Client: How does a nanobody grip a mostly helical surface where greasy side chains lie among charged and polar ones? My target is a BolA family transcriptional regulator from Gammaproteobacteria.

Target: MSIQQSINASLKESFNPTELIIKNQSHLHKNHDEYRENSHFSVTIVSKCFEGISRINRHKMVYNSLRALLKKNIHALKIKAMTPQEYS

Starting nanobody: EVQLLESGGGLVQPGGSLRLSCAASGRTSSINTMGWFRQAPGKGREFVATINWLVPLTYYGDSVKGRFTISRDNSKNTAYLQMNSLRAEDTAVYYCAAARFASSRLTSPSDYAYWGQGTQVTVSS

This is the structural model for those sequences.
């Protein structure tokens, strides 16, 4: 299972999102000393799970749900976490 | 795949305290919210408290707010319910419940996929 597939599975399992968009942005960092494949991802996630939750805590929820993957491969994770009402 | 085991129930006088525990085992990585419900004889299950497992946000039913505190111990996969200032109307079977999805306000029994067998709390003089 690829790292992106693992991110997708973990976020679906924890948040039951109505929208989930994951982009591998690792190629944008090829000139960094620390470049690695599958190291930089952007996540847009829409879920009722974020209702009543601050932007800071939404970010923490997403990071903590991916903690194991963040330890292994992911160098940077850019997150947009919204409720369905905020997305529509 | 997930088992929940409650403990700590018993008989206590009005004004007393009890601490309930709910230990989770099995595939605990799929748990992102834990909560407590209670059921008095002849009544439905009443929401008591919930705690988000990804960030420690809590939410309480109005009848217990200020008297009960939900907490967790990550190293033991255990949620706790500290019940203070107990009243006769707190008498019920208390159920631990767990949900896959993280939220700050899962107050309906239908939001929870996993249930313990319950522990009796009796508040009587």
């Amino acid at each position: 299972m690829s790292i992106q597939q693992s991110i997708n599975a973990s976020l679906k399992e924890s948040f039951n999102p109505t929208e989930l968009i994951i982009k591998n942005q690792s190629h944008l960092h090829k000139n960094h000393d620390e470049y690695r494949e599958n190291s930089h991802f952007s996540v847009t996630i829409v879920s009722k799970c974020f209702e009543g939750i601050s932007r800071i805590n939404r970010h923490k929820m997403v990071y903590n749900s991916l903690r194991a993957l963040l330890k292994k491969n992911i160098h940077a994770l850019k997150i947009k976490a919204m409720t369905p009402q905020e997305y529509s | 795949e997930v088992q929940l085991l409650e403990s700590g129930g018993g008989l206590v006088q009005p004004g007393g305290s009890l601490r309930l525990s709910c230990a989770a085992s099995g595939r605990t990585s799929s748990i992102n919210t834990m909560g407590w419900f209670r059921q008095a004889p002849g009544k439905g299950r009443e929401f008591v408290a919930t705690i988000n497992w990804l960030v420690p946000l809590t939410y309480y039913g109005d009848s217990v707010k200020g008297r009960f505190t939900i907490s967790r111990d990550n190293s033991k996969n255990t949620a706790y319910l500290q019940m203070n200032s107990l009243r006769a109307e707190d008498t019920a079977v208390y159920y631990c419940a767990a949900a896959r999805f993280a939220s700050s306000r899962l107050t309906s029994p239908s939001d929870y996929a996993y249930w313990g067998q319950g522990t009796q709390v009796t508040v009587s003089s």

Consultant: It has to cover the greasy parts while satisfying their polar neighbours. Initially, binder L54 in CDR2 rests against target F15, M61, N64 and S65, with binder V55 and L57 alongside. CDR1 reaches target E13 and S14, and CDR3 meets the stretch around target F15. Numbering runs sequentially along each chain, and mutations are always in the binder. All structures and binding effects here are a model's predictions, not measurements.

Client: Is the L57S+F101I mutant a worse binder than the start?

Consultant: No, it is predicted to bind about the same, so the start remains the running best. Serine gives up most of leucine's contact with target I53 and N57, and isoleucine keeps only target N16 of phenylalanine's partners. New contacts from binder V55, R100 and A102 may compensate.

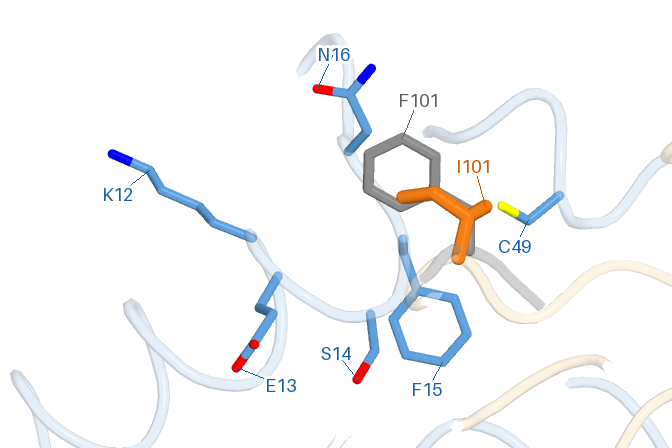
F101I near target E13, F15 and N16, with the old side chain gray, the new one orange and target residues blue. Throughout, dashed lines are the polar contacts of just the one model drawn; the description keeps to bonds found in a majority of the models.

Client: What does L54F+F101I do to complex formation?

Consultant: It is predicted to disfavour it. Binder F54 leaves target F15 and M61 to lie against N64 and R67, losing the backbone hydrogen bond to N64, while binder I101 only grazes the surface. Since the previous mutant tolerates F101I, suspicion falls on a ring too bulky for leucine's place.

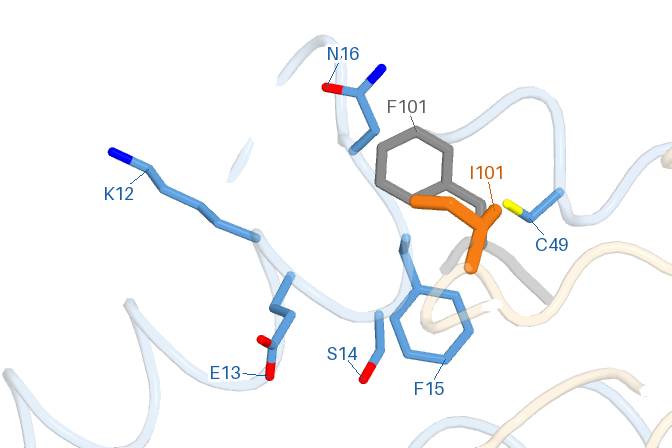
F101I beside target E13, S14, N16 and C49.

Client: Is N32L+L54Q stronger or weaker than the running best?

Consultant: Far weaker, by prediction, with no reliable bound position. Leucine cannot reproduce binder N32's side-chain hydrogen bond to target S14, and glutamine brings a polar group to greasy target F15 and M61. Either could be responsible.

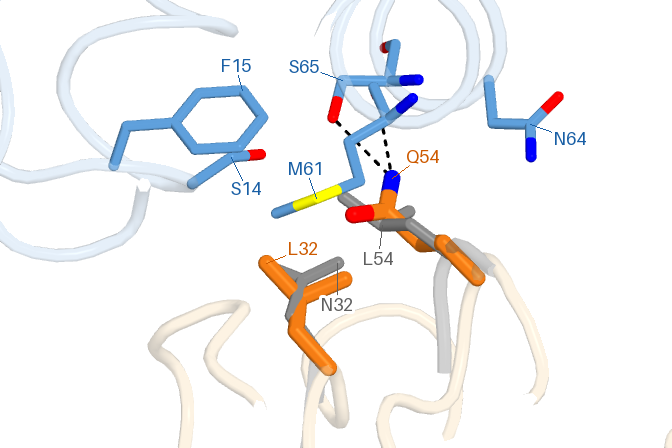
N32L+L54Q with target S14, F15, M61 and N64.

Client: Does N32E+S103L bind worse than the running best?

Consultant: Yes, predicted binding is far worse, and the pose is uncertain. Glutamate may be unwelcome at target S14, next to acidic E13. Leucine also enlarges a residue that only brushes target C49, and the two effects cannot be separated.

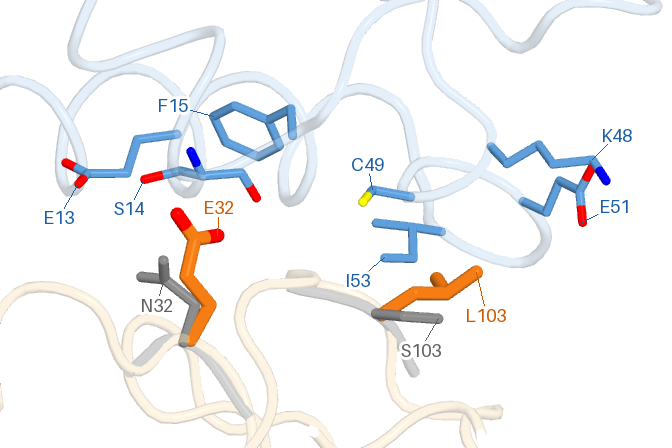
N32E+S103L laid onto the earlier pose, near target E13, S14, K48 and C49.

Client: How does S30T+N32Q affect complex formation?

Consultant: It is predicted to be strongly disfavoured, with no dependable docking. Both changes are conservative, but glutamine's extra length might spoil the hydrogen bond to target S14, or threonine's methyl might disturb the loop near target E13.

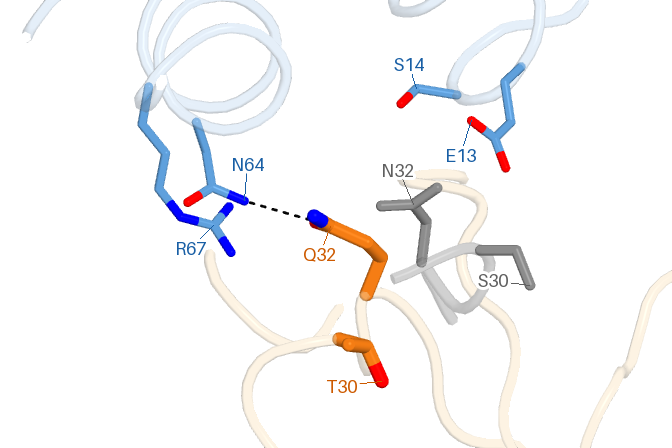
S30T+N32Q with target E13, S14, N64 and R67.

Client: Which describes R27Y+L57R, stronger or weaker?

Consultant: Much weaker in the model, which cannot place it with confidence. Tyrosine lacks the charge for binder R27's salt bridge to target E13, while arginine brings charge to where leucine meets hydrophobic target I53. Both are plausible costs.

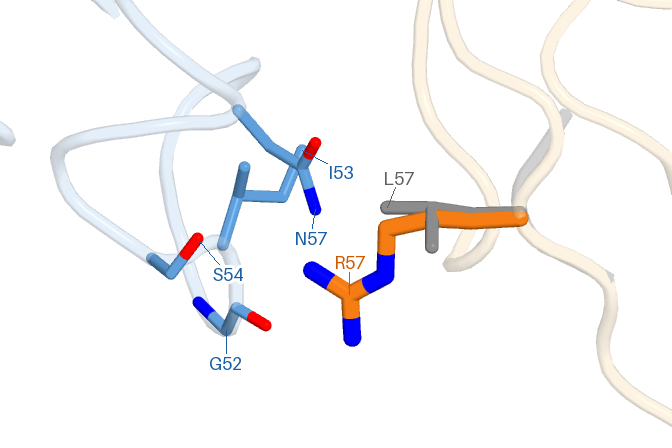
L57R laid onto the earlier pose, beside target I53, S54 and N57.

Client: Is the binder worse after L57F+A102K?

Consultant: Yes, it is expected to bind far worse, and no clear pose emerges. Binder A102 pairs backbone to backbone with target S14, an approach that may leave little room for lysine. The larger ring near target I53 could also contribute.

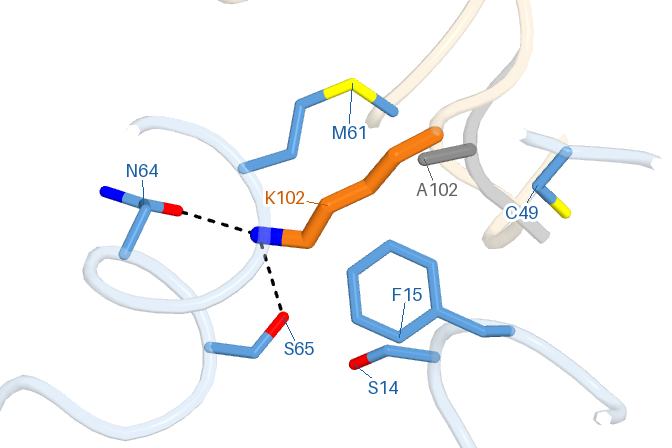
A102K among target S14, F15, C49 and M61.

Client: What is the outlook for complex formation with R100W+S103A?

Consultant: Strongly disfavoured, the prediction says, with the binding geometry unresolved. Binder R100 only skims target E13 and S14, as binder S103 does target C49, so the contacts explain little. Trading a positive charge for a bulky ring near a glutamate may matter.

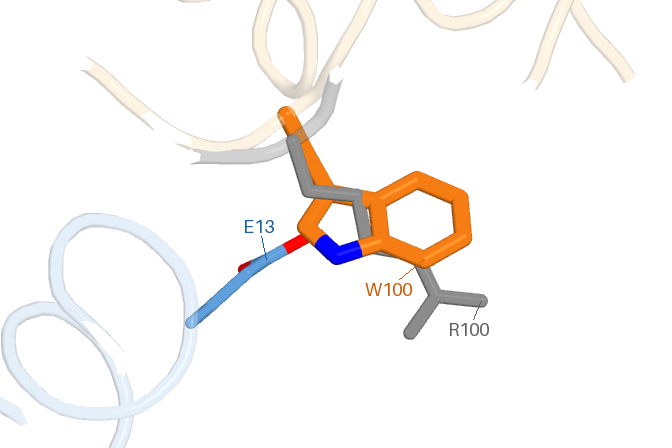
R100W beside target E13.

Client: Is F101I+S103Y a stronger binder or a weaker one?

Consultant: A stronger one by prediction, and it becomes the running best. Binder I101 settles against target F15 and C49. Binder Y103 reaches much farther than serine, lying along target K48 and C49 and hydrogen-bonding to E51. Binder R100 gains a salt bridge to target E13, although packing on target I53 is lost. F101I brings no gain in its earlier pairings, so I infer that tyrosine, or the combination, is responsible.

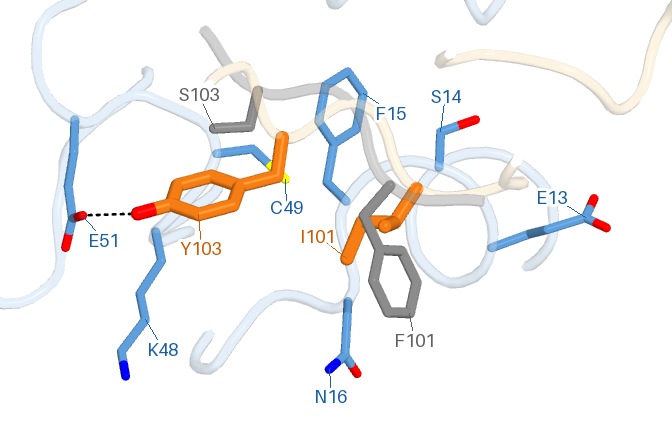
F101I+S103Y with target F15, K48, C49 and E51.

Client: Does adding N32H+R105Y make that design worse?

Consultant: No, modelled binding is about the same, and neither mutation is kept. Histidine preserves the hydrogen bond to target S14, which may be why it is tolerated. Binder Y105 makes only glancing contact with target E51 and G52, and binder R100 loses its salt bridge.

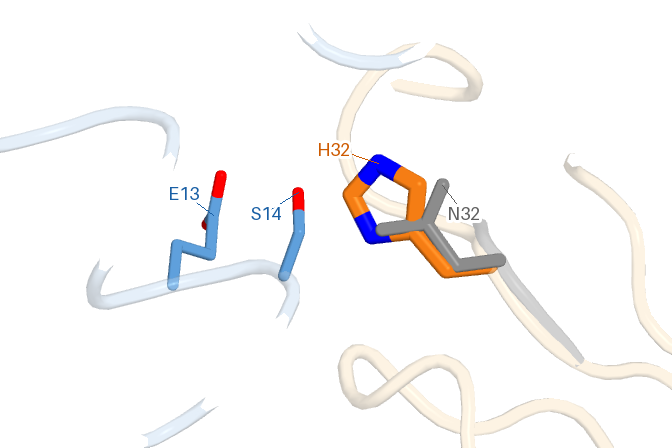
N32H beside target E13 and S14.

Client: What happens to complex formation with I101Q+S104W?

Consultant: It is predicted to be disfavoured. Polar glutamine abandons target F15 and C49, and binder L54 also loses target F15. Tryptophan gains target I53 and CDR1 gains backbone hydrogen bonds to target R67, but these apparently cannot replace the lost packing.

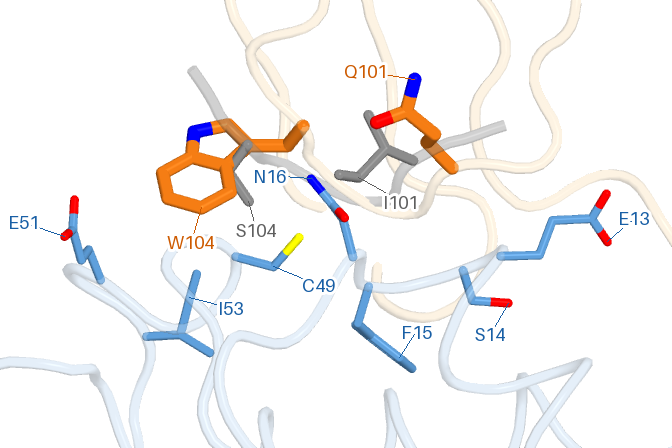
I101Q+S104W with target F15, C49 and I53.

Client: Is L57Y+Y103S stronger or weaker than the running best?

Consultant: Neither; computed binding is about equivalent, and the running best stays. Binder Y57 covers target I53 and N57, hydrogen-bonding to N57 and the backbone of target S54. Serine at binder 103 forfeits target K48, C49 and E51, and binder I101 loses its packing. The gain at one edge may offset the loss at the other.

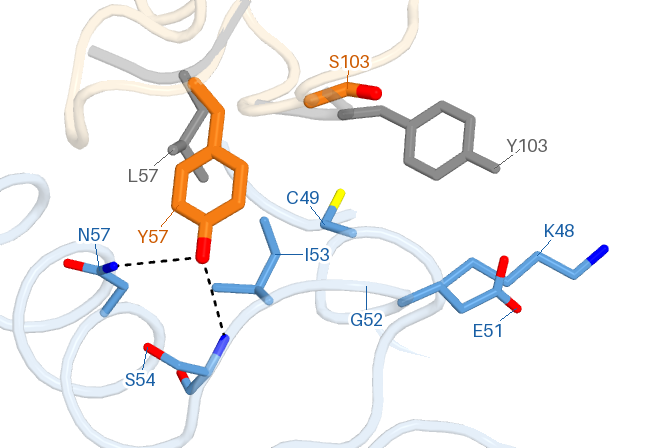
L57Y+Y103S with target K48, C49, E51, I53, S54 and N57.

Client: Is the binder worse after L57I+R100K?

Consultant: No, it is predicted to bind better, and both mutations carry forward into the running best. Lysine keeps arginine's salt bridge to target E13, and isoleucine, like leucine, only grazes target I53 and N57. The unchanged contacts do not explain the gain or say which mutation supplies it.

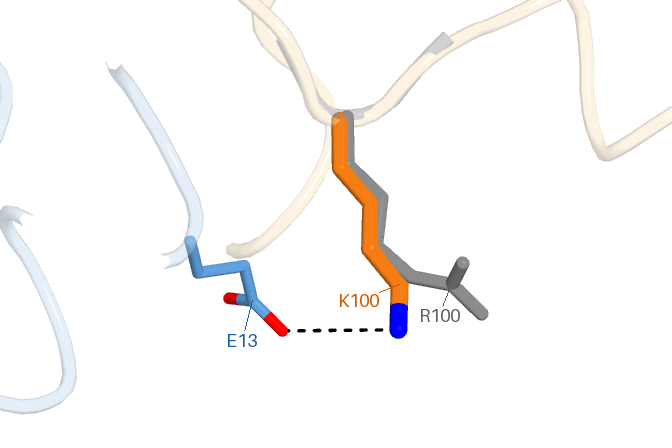
R100K beside target E13.

Client: How does complex formation fare with L54F+K100L?

Consultant: It is predicted to be strongly disfavoured. Phenylalanine again leaves target F15 and M61 for R67. Leucine at binder 100 still touches target E13 but cannot pair with its charge, so a hydrophobic anchor and a salt bridge go together.

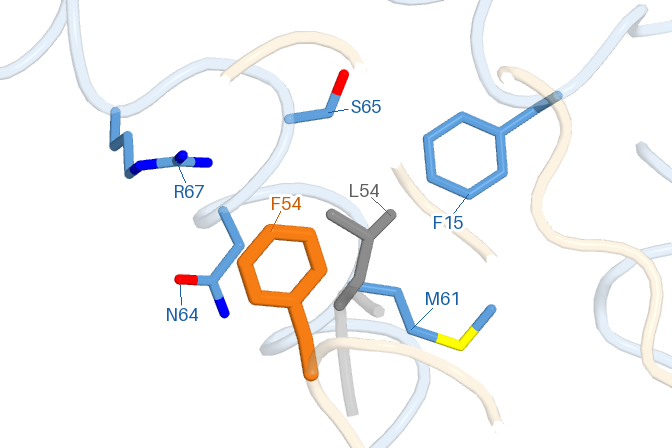
L54F with target F15, M61, N64 and R67.

Client: And is L54F+Y103F stronger or weaker?

Consultant: Weaker, according to the model. Binder F103 retains packing on target K48 and C49 but lacks the hydroxyl for E51, and binder F54 shifts as before. Every mutant containing L54F loses ground, which implicates it, though it never appears alone.

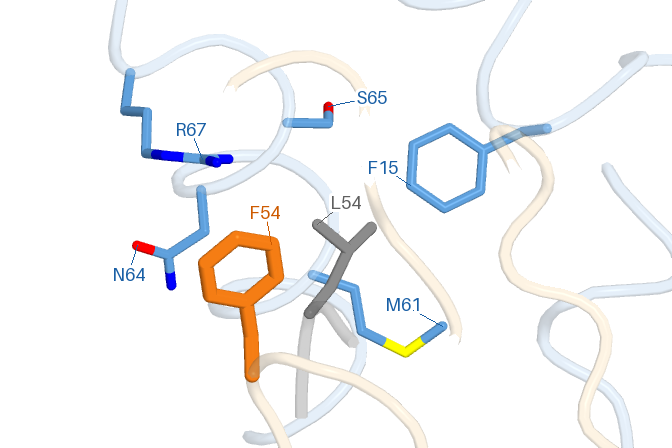
L54F among target F15, M61, N64, S65 and R67.

Client: Does I101R+A102P bind worse than the running best?

Consultant: Yes, it is expected to. Proline touches target F15, C49 and M61, but it has no backbone NH, and the hydrogen bond to target S14 disappears. Arginine trades target F15 for N16. Binder K100's salt bridge and Y103's hydrogen bond also go, suggesting that the loop shifts.

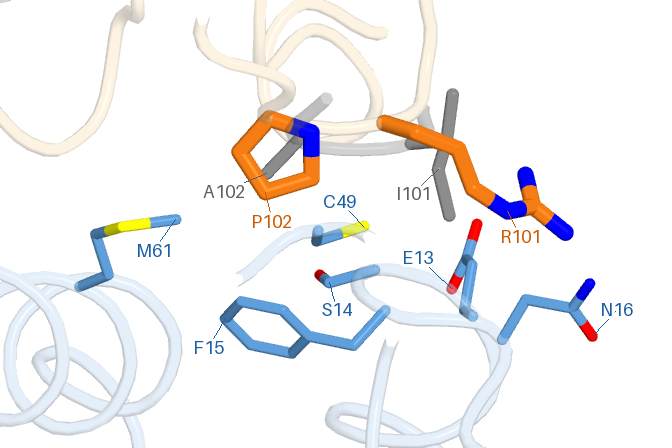
I101R+A102P with target S14, F15, N16, C49 and M61.

Client: Which design comes out best overall?

Consultant: The one carrying L57I+R100K+F101I+S103Y. It is predicted to bind far better than the start, with moderate confidence in its modelled interface.

Final sequence: EVQLLESGGGLVQPGGSLRLSCAASGRTSSINTMGWFRQAPGKGREFVATINWLVPITYYGDSVKGRFTISRDNSKNTAYLQMNSLRAEDTAVYYCAAAKIAYSRLTSPSDYAYWGQGTQVTVSS

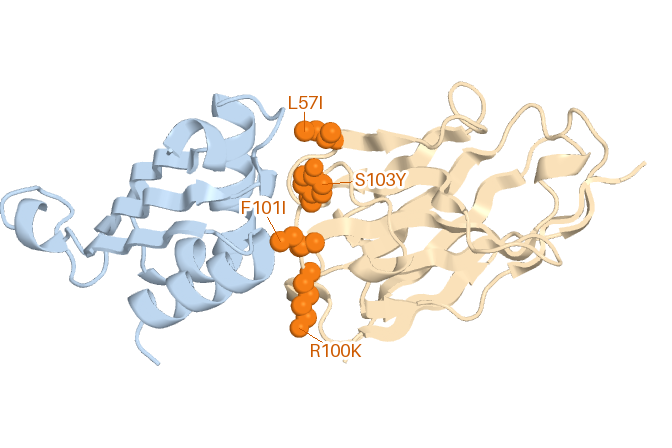
The final complex, with the target pale blue, the binder pale orange and side chains that differ from the start as orange spheres.

Client: So what does this target want from a binder?

Consultant: The predictions favour compact aliphatic side chains over target F15, C49 and M61, supplied by binder L54, V55, I101 and A102, with backbone hydrogen bonds to target N64 and S14. Around that centre they favour matched polar partners: a positive charge at binder 100 for target E13, tyrosine at binder 103 for target K48, C49 and E51, and asparagine or histidine at binder 32 for target S14. Binder 57 seems more flexible in what it accepts.

Because the mutations come in pairs, the cautions are inferences. In the binder, avoid phenylalanine or glutamine at 54, an uncharged residue at 100, polar or charged residues at 101, lysine or proline at 102, and leucine, glutamate or glutamine at 32.